Substitutions in a nanobody directed at a fungal rhodanese domain-containing protein

The nanobody covers a largely helical surface of its target, a rhodanese domain-containing protein from fungi, where leucine and isoleucine side chains lie alongside charged ones.

Target sequence: MAVRYILPDELASIIKSDRVPWKDYCVVDVRDDDWHGGNIKGAHNSPSHGFLLKVDELVKDTKHVPLVIFHCALSQVRGPKAARIYAETRSLLQAEGEDIPHEILILRGGFSDFQAKFRDDPQLVENWDAEVWAAEWAI

Starting nanobody: EVQLVESGGGLVQPGGSLTLSCAASGFTVGINDMAWYRQAPGKKRELVAFIDDDGEPMYMDSVKGRFTISRDNAKNSVYLQMNSLRAEDTAVYYCAAFIESLPHLSWGQGTLVTVSS

Predicted complex (target, then binder):
């Protein structure tokens, strides 16, 4: 299974659509101690530290979900790594021919880009905290 | 070409110990996550332990306290020290690497560990 990237606008369209979280798509946020300052609406936090120990359970819980989207703060290291571990594990745990058609995606730019664009939209971002992002905005 | 070659498997009595080795070539062990998986007869392949790119070891509960994963960056190798072995540890053990430039895990051929009286 190949993993590919999804843009912030594409994910926003999915979230605002008639698609149902944990049925039609799932957003997996793999941030660790930096899991603060808000999150994508409906995202599930599966921290990247120790992700390999927990990924079997995640696969079991999402085996009927056709769109699984991974991200971290920037989606440069932790998000892509988690997506690839998930993809391999899903292949290992599924009996031949029992897996549904699905896509495993990485949110380009991570939560940093997503919140910069959509922080004012409560349908897309929840728990946004300006104090957390103040240092990031100086750049 | 990426290669992983496991060795050190064999027959051992319950309570015994074995050390598995994984010699890697075609990539650098010390900058990638390395893992040991195992597959018991009639079961799916499962994670046993891994060591991340920072060198932090982690273990599944079934082996925690009995198994130790380590690496030797100079020899480009990963090890699994298995102590207090039990019959349920009987499996083919596979070395695996998550190499950032490749879309899939890279696997060795496996080494058989049999724990039997």
């Amino acid at each position: 299974m190949a993993v590919r990237y999804i843009l912030p606008d594409e994910l926003a369209s999915i979230i605002k659509s008639d698609r149902v979280p944990w049925k039609d798509y799932c957003v997996v946020d793999v941030r660790d101690d930096d899991w603060h300052g808000g999150n994508i609406k409906g995202a599930h936090n599966s921290p990247s530290h120790g992700f390999l120990l927990k990924v079997d359970e995640l696969v079991k819980d999402t085996k009927h979900v056709p769109l699984v989207i991974f991200h971290c703060a920037l989606s440069q290291v932790r998000g892509p790594k988690a997506a690839r571990i998930y993809a391999e594990t899903r292949s290992l745990l599924q009996a031949e021919g029992e897996d549904i058609p699905h896509e495993i995606l990485i949110l380009r730019g991570g939560f940093s880009d997503f919140q910069a664009k959509f922080r004012d939209d409560p349908q897309l971002v929840e728990n946004w905290d300006a104090e957390v992002w103040a240092a990031e905005w100086a750049i | 070409e990426v290669q992983l070659v496991e060795s050190g498997g064999g027959l051992v009595q319950p309570g015994g110990s074995l050390t598995l080795s994984c010699a890697a070539s075609g990539f650098t062990v010390g900058i990638n996550d390395m893992a040991w998986y195992r597959q018991a007869p009639g079961k799916k392949r499962e994670l046993v332990a891994f060591i991340d790119d920072d060198g932090e070891p982690m273990y599944m509960d079934s082996v925690k306290g009995r198994f130790t994963i380590s690496r030797d960056n100079a020899k480009n190798s990963v090890y699994l020290q298995m102590n207090s072995l039990r019959a349920e540890d009987t499996a083919v053990y596979y070395c695996a690497a998550f190499i950032e430039s490749l879309p899939h895990l890279s696997w060795g051929q496996g080494t058989l560990v049999t724990v039997s009286s």

Numbering is sequential along each chain and follows no antibody scheme. At the outset, binder Leu47 and Phe50 rest against target Leu52 and Leu53, and binder Met58 and Met60 also meet Leu53. Binder Glu56 forms a hydrogen bond with target His49, and binder Asp33 a salt bridge with target Lys81. His104 and Leu105 of the binder's CDR3 engage target Glu88, while framework residues Trp107 and Lys44 reach target Leu92 and Leu93, respectively.

Every structure is predicted, and every effect comes from comparing computed interfaces, with nothing measured. Each round modifies the current lead, initially the starting nanobody, and is judged against it.

Round 1. With serine in place of Glu56 and leucine in place of Met58, both in the binder's CDR2, interaction with the target is predicted to be disfavoured. In the lead, the glutamate bonds to target His49 and the methionine lies across His49, Gly50 and Leu53. The variant cannot be placed reliably on the target, so its contacts are unknown. Reduced side-chain reach may matter, but neither substitution can be blamed individually.

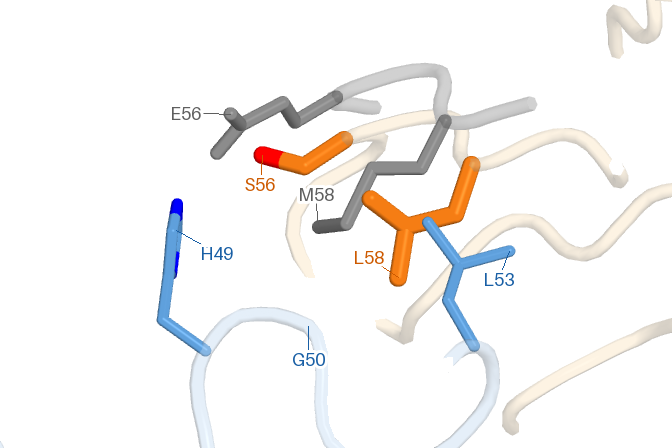
Serine in place of Glu56 and leucine in place of Met58, with old side chains in gray, new ones in orange, and target His49, Gly50 and Leu53 in blue. In every panel, a dashed line is a polar contact in that particular model; the text counts only contacts that most of the models share.

Round 2. Aspartate in place of binder Tyr59 merits attention because it impairs predicted binding. This CDR2 tyrosine only grazes target Leu53, and the variant has no dependable modelled position. So marginal a contact does not explain the loss, although a small charged residue might support the loop less well than an aromatic ring.

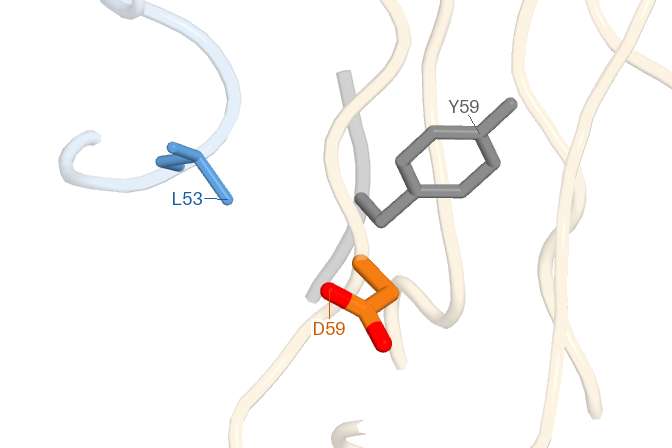
Aspartate in place of binder Tyr59, shown with target Leu53.

Round 3. Against the target, leucine in place of Glu56, leucine in place of His104 and lysine in place of Leu105 make for a worse predicted binder. The original residues supply hydrogen bonds to target His49 and Glu88, along with packing against Glu88. Leucine side chains cannot form such bonds. Lysine could in principle pair with the glutamate, but no trustworthy arrangement emerges to support that idea.

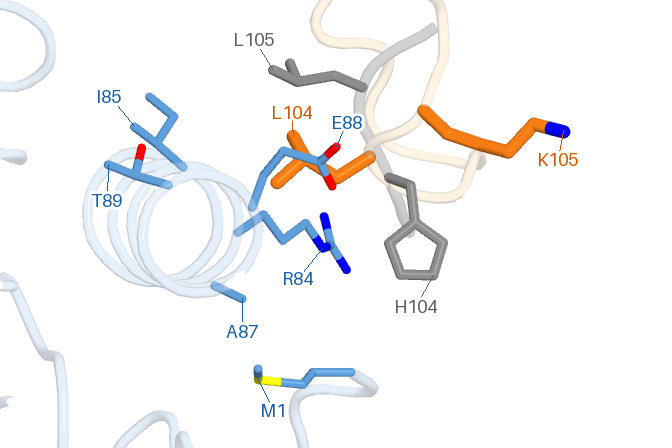
Leucine in place of His104 and lysine in place of Leu105, laid onto the earlier design's pose near target Arg84, Ile85 and Glu88.

Round 4. Glutamate in place of both Phe98 and Leu102, with glycine in place of His104, takes computed binding below that of the current lead. Among these CDR3 residues, Phe98 has no consistent partner, Leu102 brushes target Arg84, and His104 bonds to target Glu88. The variant's placement is uncertain. Added negative charge near Glu88 and a more flexible loop are both plausible causes.

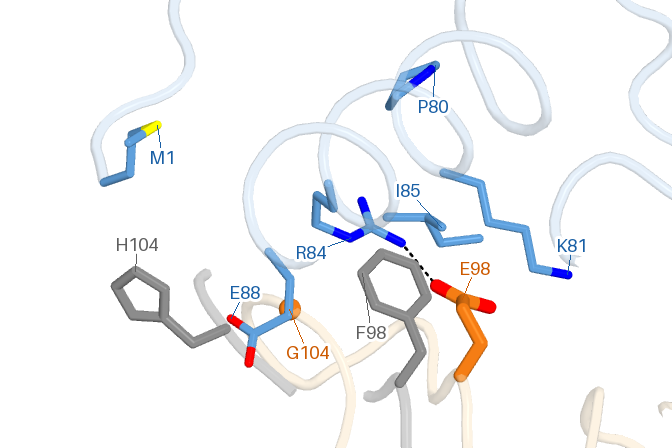
Glutamate in place of Phe98 and glycine in place of His104, with target Lys81, Arg84, Ile85 and Glu88.

Round 5. With asparagine alone in place of binder Leu105, interaction is expected to be disfavoured. The leucine lies against target Glu88, whereas the asparagine's contacts cannot be assigned with confidence. Glutamate has a nonpolar stem beneath its charged tip, which a hydrophobic neighbour may suit better than a short amide does.

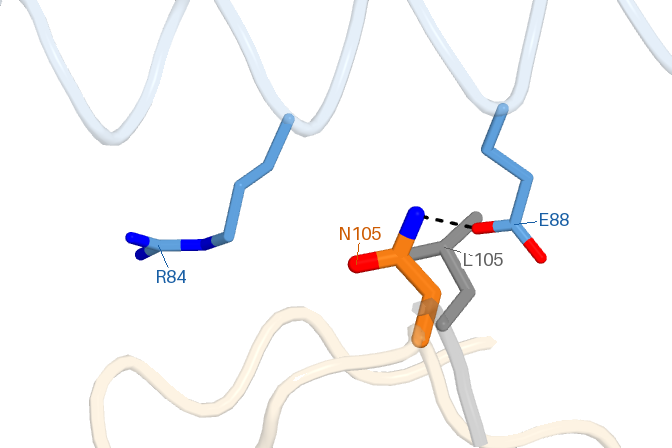
Asparagine in place of binder Leu105, with target Arg84 and Glu88.

Round 6. Glutamine in place of binder Leu105 is of interest because it weakens modelled binding. The leucine's contact with target Glu88 again gives way to an ill-defined complex. Since the longer amide also falls short, the missing property is probably hydrophobic character more than length.

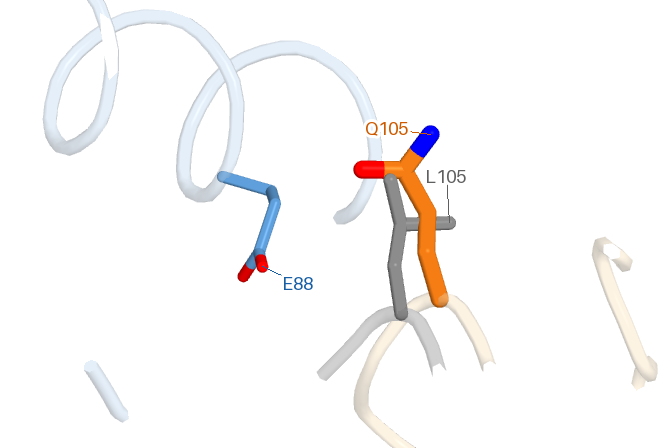
Glutamine in place of binder Leu105, with target Glu88.

Round 7. Phenylalanine in place of Glu56, with valine in place of both Tyr59 and His104, makes for a poorer binder in the prediction. None of the new side chains can provide the former hydrogen bonds to target His49 and Glu88, and the ring near target Leu53 is gone. Without a credible model of the complex, these possible costs remain conjectural.

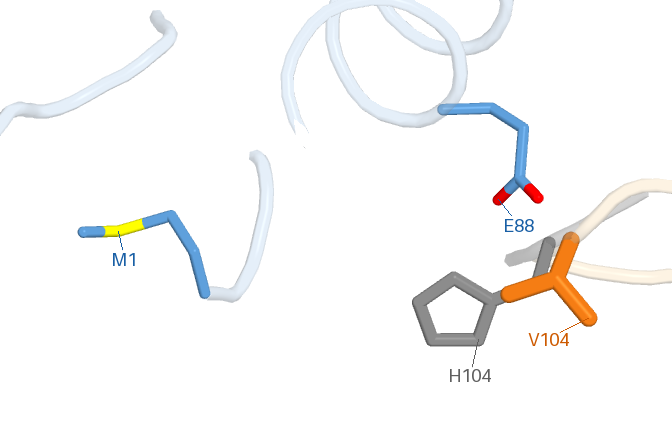
Valine in place of binder His104, with target Met1 and Glu88.

Round 8. Tyrosine in place of His104 on the binder lowers predicted binding relative to the current lead. The histidine forms a hydrogen bond with target Glu88, while the variant finds no convincing orientation. Tyrosine can also donate a hydrogen bond, so the size or geometry of histidine may be what suits this position.

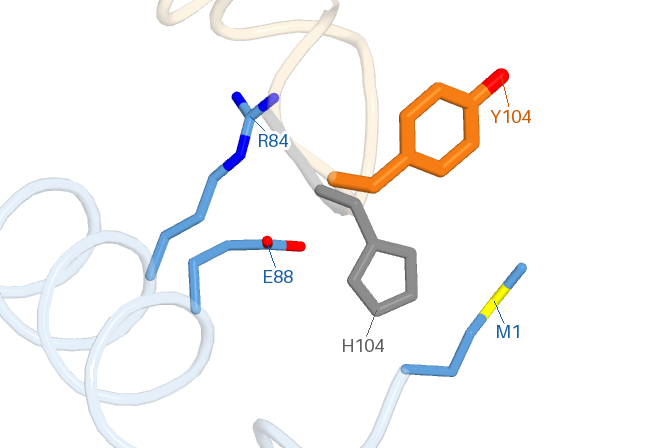
Tyrosine in place of binder His104, with target Met1, Arg84 and Glu88.

Round 9. With tyrosine in place of binder Met58, interaction is predicted to be essentially unaffected. The ring covers target His49, Gly50 and Leu53, as the methionine does. Binder Phe50 gains contact with Gly50, while binder Lys44 leaves target Leu93 and binder Glu56 loses its bond to His49. This edge of the interface apparently tolerates some rearrangement, and the starting nanobody remains the lead.

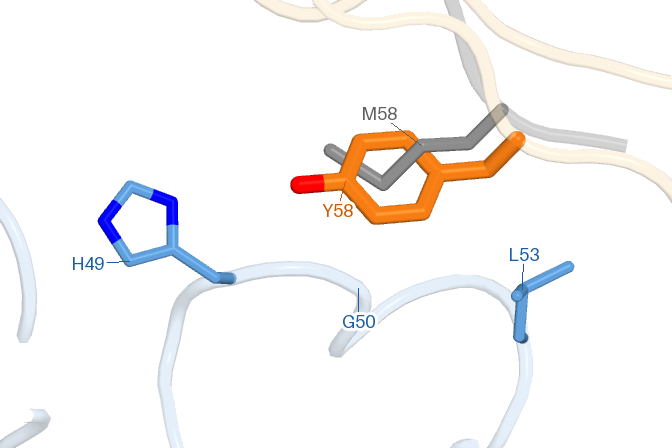
Tyrosine in place of binder Met58, with target His49, Gly50 and Leu53.

Round 10. The combination of glutamate in place of Asp33, valine in place of Tyr59 and tryptophan in place of Phe98 deserves note because it impairs computed binding. In the lead, Asp33 of CDR1 pairs with target Lys81, while the other two residues make little or no contact. Glutamate preserves the charge but extends it, and tryptophan adds bulk. The variant's fit is too uncertain to show which substitution matters.

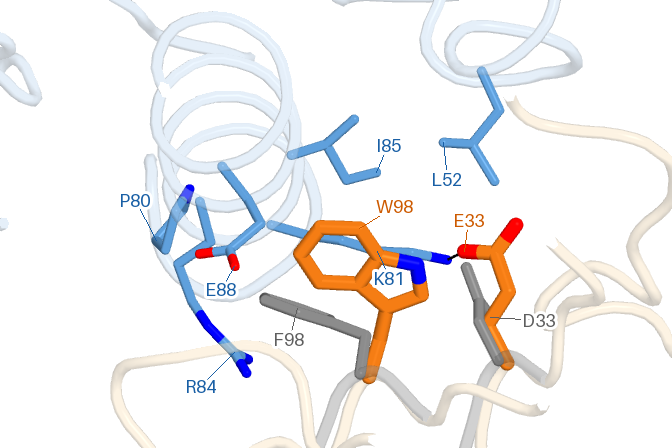
Tryptophan in place of Phe98 and glutamate in place of Asp33, with target Leu52, Lys81, Arg84 and Ile85.

Round 11. Against the target, tryptophan in place of Asp33, leucine in place of Ala35 and phenylalanine in place of Tyr59 make for a better predicted binder. The tryptophan exchanges the salt bridge for packing against target Lys81 and Ile85. Also in CDR1, Leu35 settles against target Leu52, which alanine scarcely reaches, while Phe59 stays on the fringe of target Leu53. Fuller nonpolar contact is a likely explanation, although no substitution is tested alone. All three pass into the new lead.

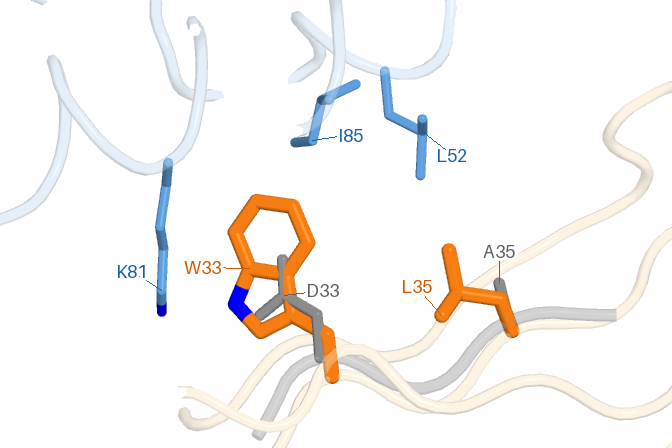
Tryptophan in place of Asp33 and leucine in place of Ala35, with target Leu52, Lys81 and Ile85.

Round 12. Glutamine in place of Ile99 on the binder leaves predicted binding about level with the current lead. The isoleucine's backbone forms a hydrogen bond with target Arg84, whereas the glutamine makes only glancing contact. Neither that bond nor this CDR3 side chain seems decisive, and the lead keeps isoleucine.

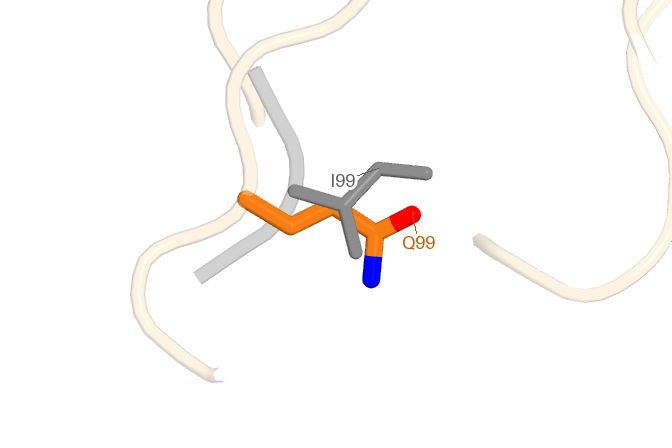
Glutamine in place of binder Ile99, with no target residue near enough to be drawn.

Round 13. With aspartate back in place of binder Trp33 and leucine in place of Phe98, interaction is predicted to be strongly favoured. The salt bridge to target Lys81 returns at the expense of the tryptophan's packing. In the current lead Phe98 lies against target Lys81, Arg84 and Ile85, and leucine keeps those partners. Target Glu88 gains packing from binder His104 and a backbone hydrogen bond with binder Leu105. A smaller residue at 98 may let CDR3 seat more closely, but its effect cannot be separated from that of the restored charge pair. Both substitutions are carried forward.

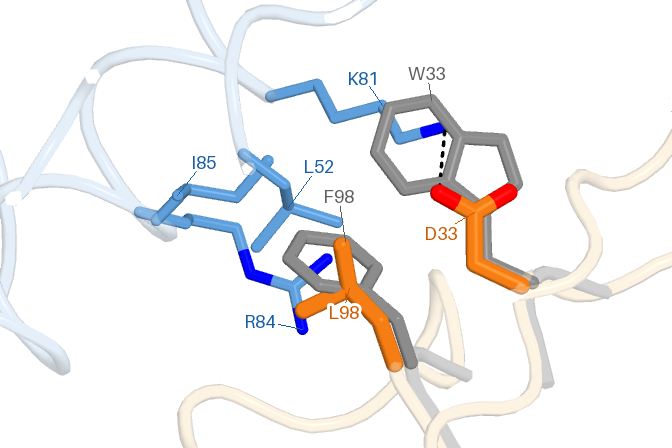
Leucine in place of Phe98 and aspartate in place of Trp33, with target Leu52, Lys81, Arg84 and Ile85.

Round 14. Phenylalanine in place of binder Leu105 merits attention because it improves predicted binding. The new residue keeps the packing and backbone hydrogen bond at target Glu88 and extends to target Ile85. Binder Trp107 now bonds to Glu88 and rests against it, while binder His104 relinquishes both roles. Together with the amide variants, this suggests that position 105 benefits from a broad hydrophobic surface against the helix. The variant becomes the lead.

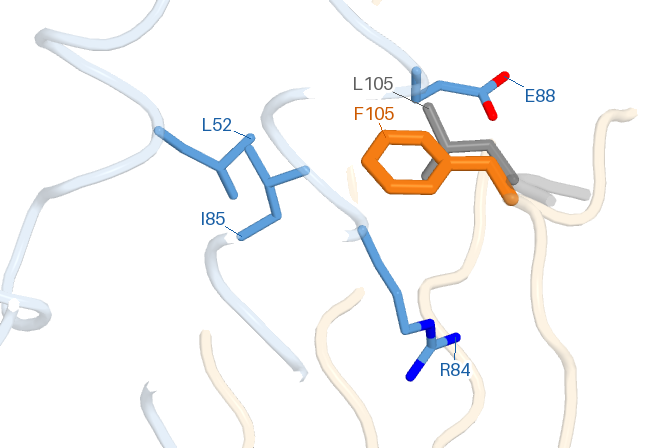
Phenylalanine in place of binder Leu105, with target Leu52, Arg84, Ile85 and Glu88.

Round 15. Against the target, tryptophan in place of Phe50 makes for a worse binder by computation. Either ring at this CDR2 position contacts target Leu52 and Leu53, so the contacts do not explain the difference. The larger indole may fit less comfortably, and phenylalanine is retained.

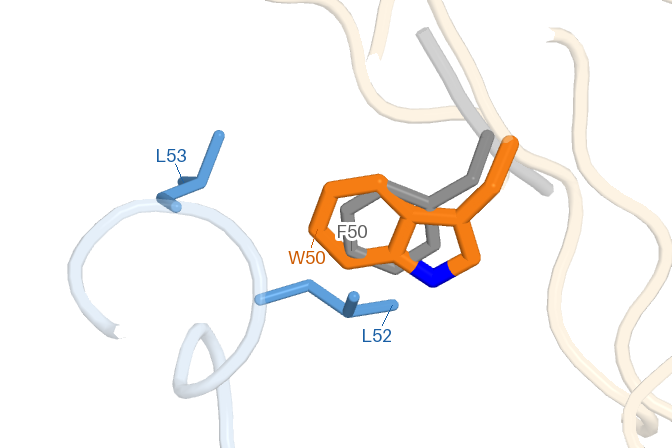
Tryptophan in place of binder Phe50, with target Leu52 and Leu53.

The best design overall is that of round 14, which has a confidently modelled interface and is predicted to bind far better than the start. It carries leucine in place of Ala35 and Phe98, and phenylalanine in place of Tyr59 and Leu105.

Final sequence: EVQLVESGGGLVQPGGSLTLSCAASGFTVGINDMLWYRQAPGKKRELVAFIDDDGEPMFMDSVKGRFTISRDNAKNSVYLQMNSLRAEDTAVYYCAALIESLPHFSWGQGTLVTVSS

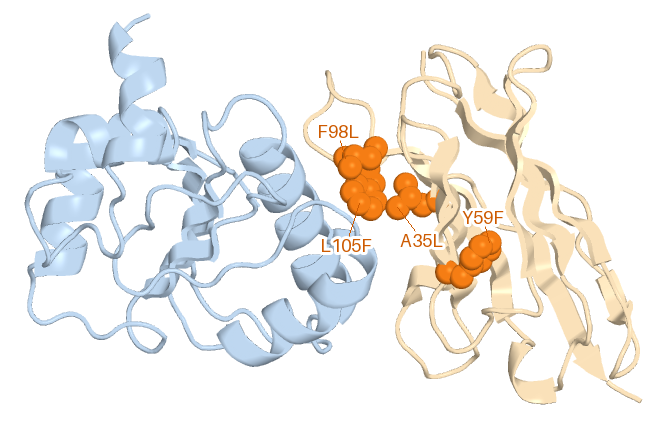
The whole final complex, with the target in pale blue, the binder in pale orange, and side chains that differ from the start as orange spheres.

For this target, the predictions favour well-fitted hydrophobic coverage supported by polar anchors. Target Leu52 and Leu53 are covered by binder Leu35, Leu47, Phe50, Met58 and Met60, with tyrosine tolerated at 58. Target Lys81 pairs with aspartate at binder position 33, while leucine at 98 and phenylalanine at 105 cover the helix from Lys81 to Glu88. Target Arg84 is held through backbone hydrogen bonds from binder Ile99, Glu100 and Leu102, so loop shape may matter more there than side-chain identity. In the framework, Trp107 engages target Glu88 and Leu92, Tyr37 and Arg45 also meet Leu92, and Lys44 meets Leu93.

The predictions disfavour polar amides at binder position 105, aspartate at 59 and tryptophan at 50. They also support keeping histidine at 104, where tyrosine alone fares worse, even though its bond to target Glu88 is absent from the best design. Added bulk is favoured only selectively, as at 105, where the larger side chain reaches further nonpolar surface.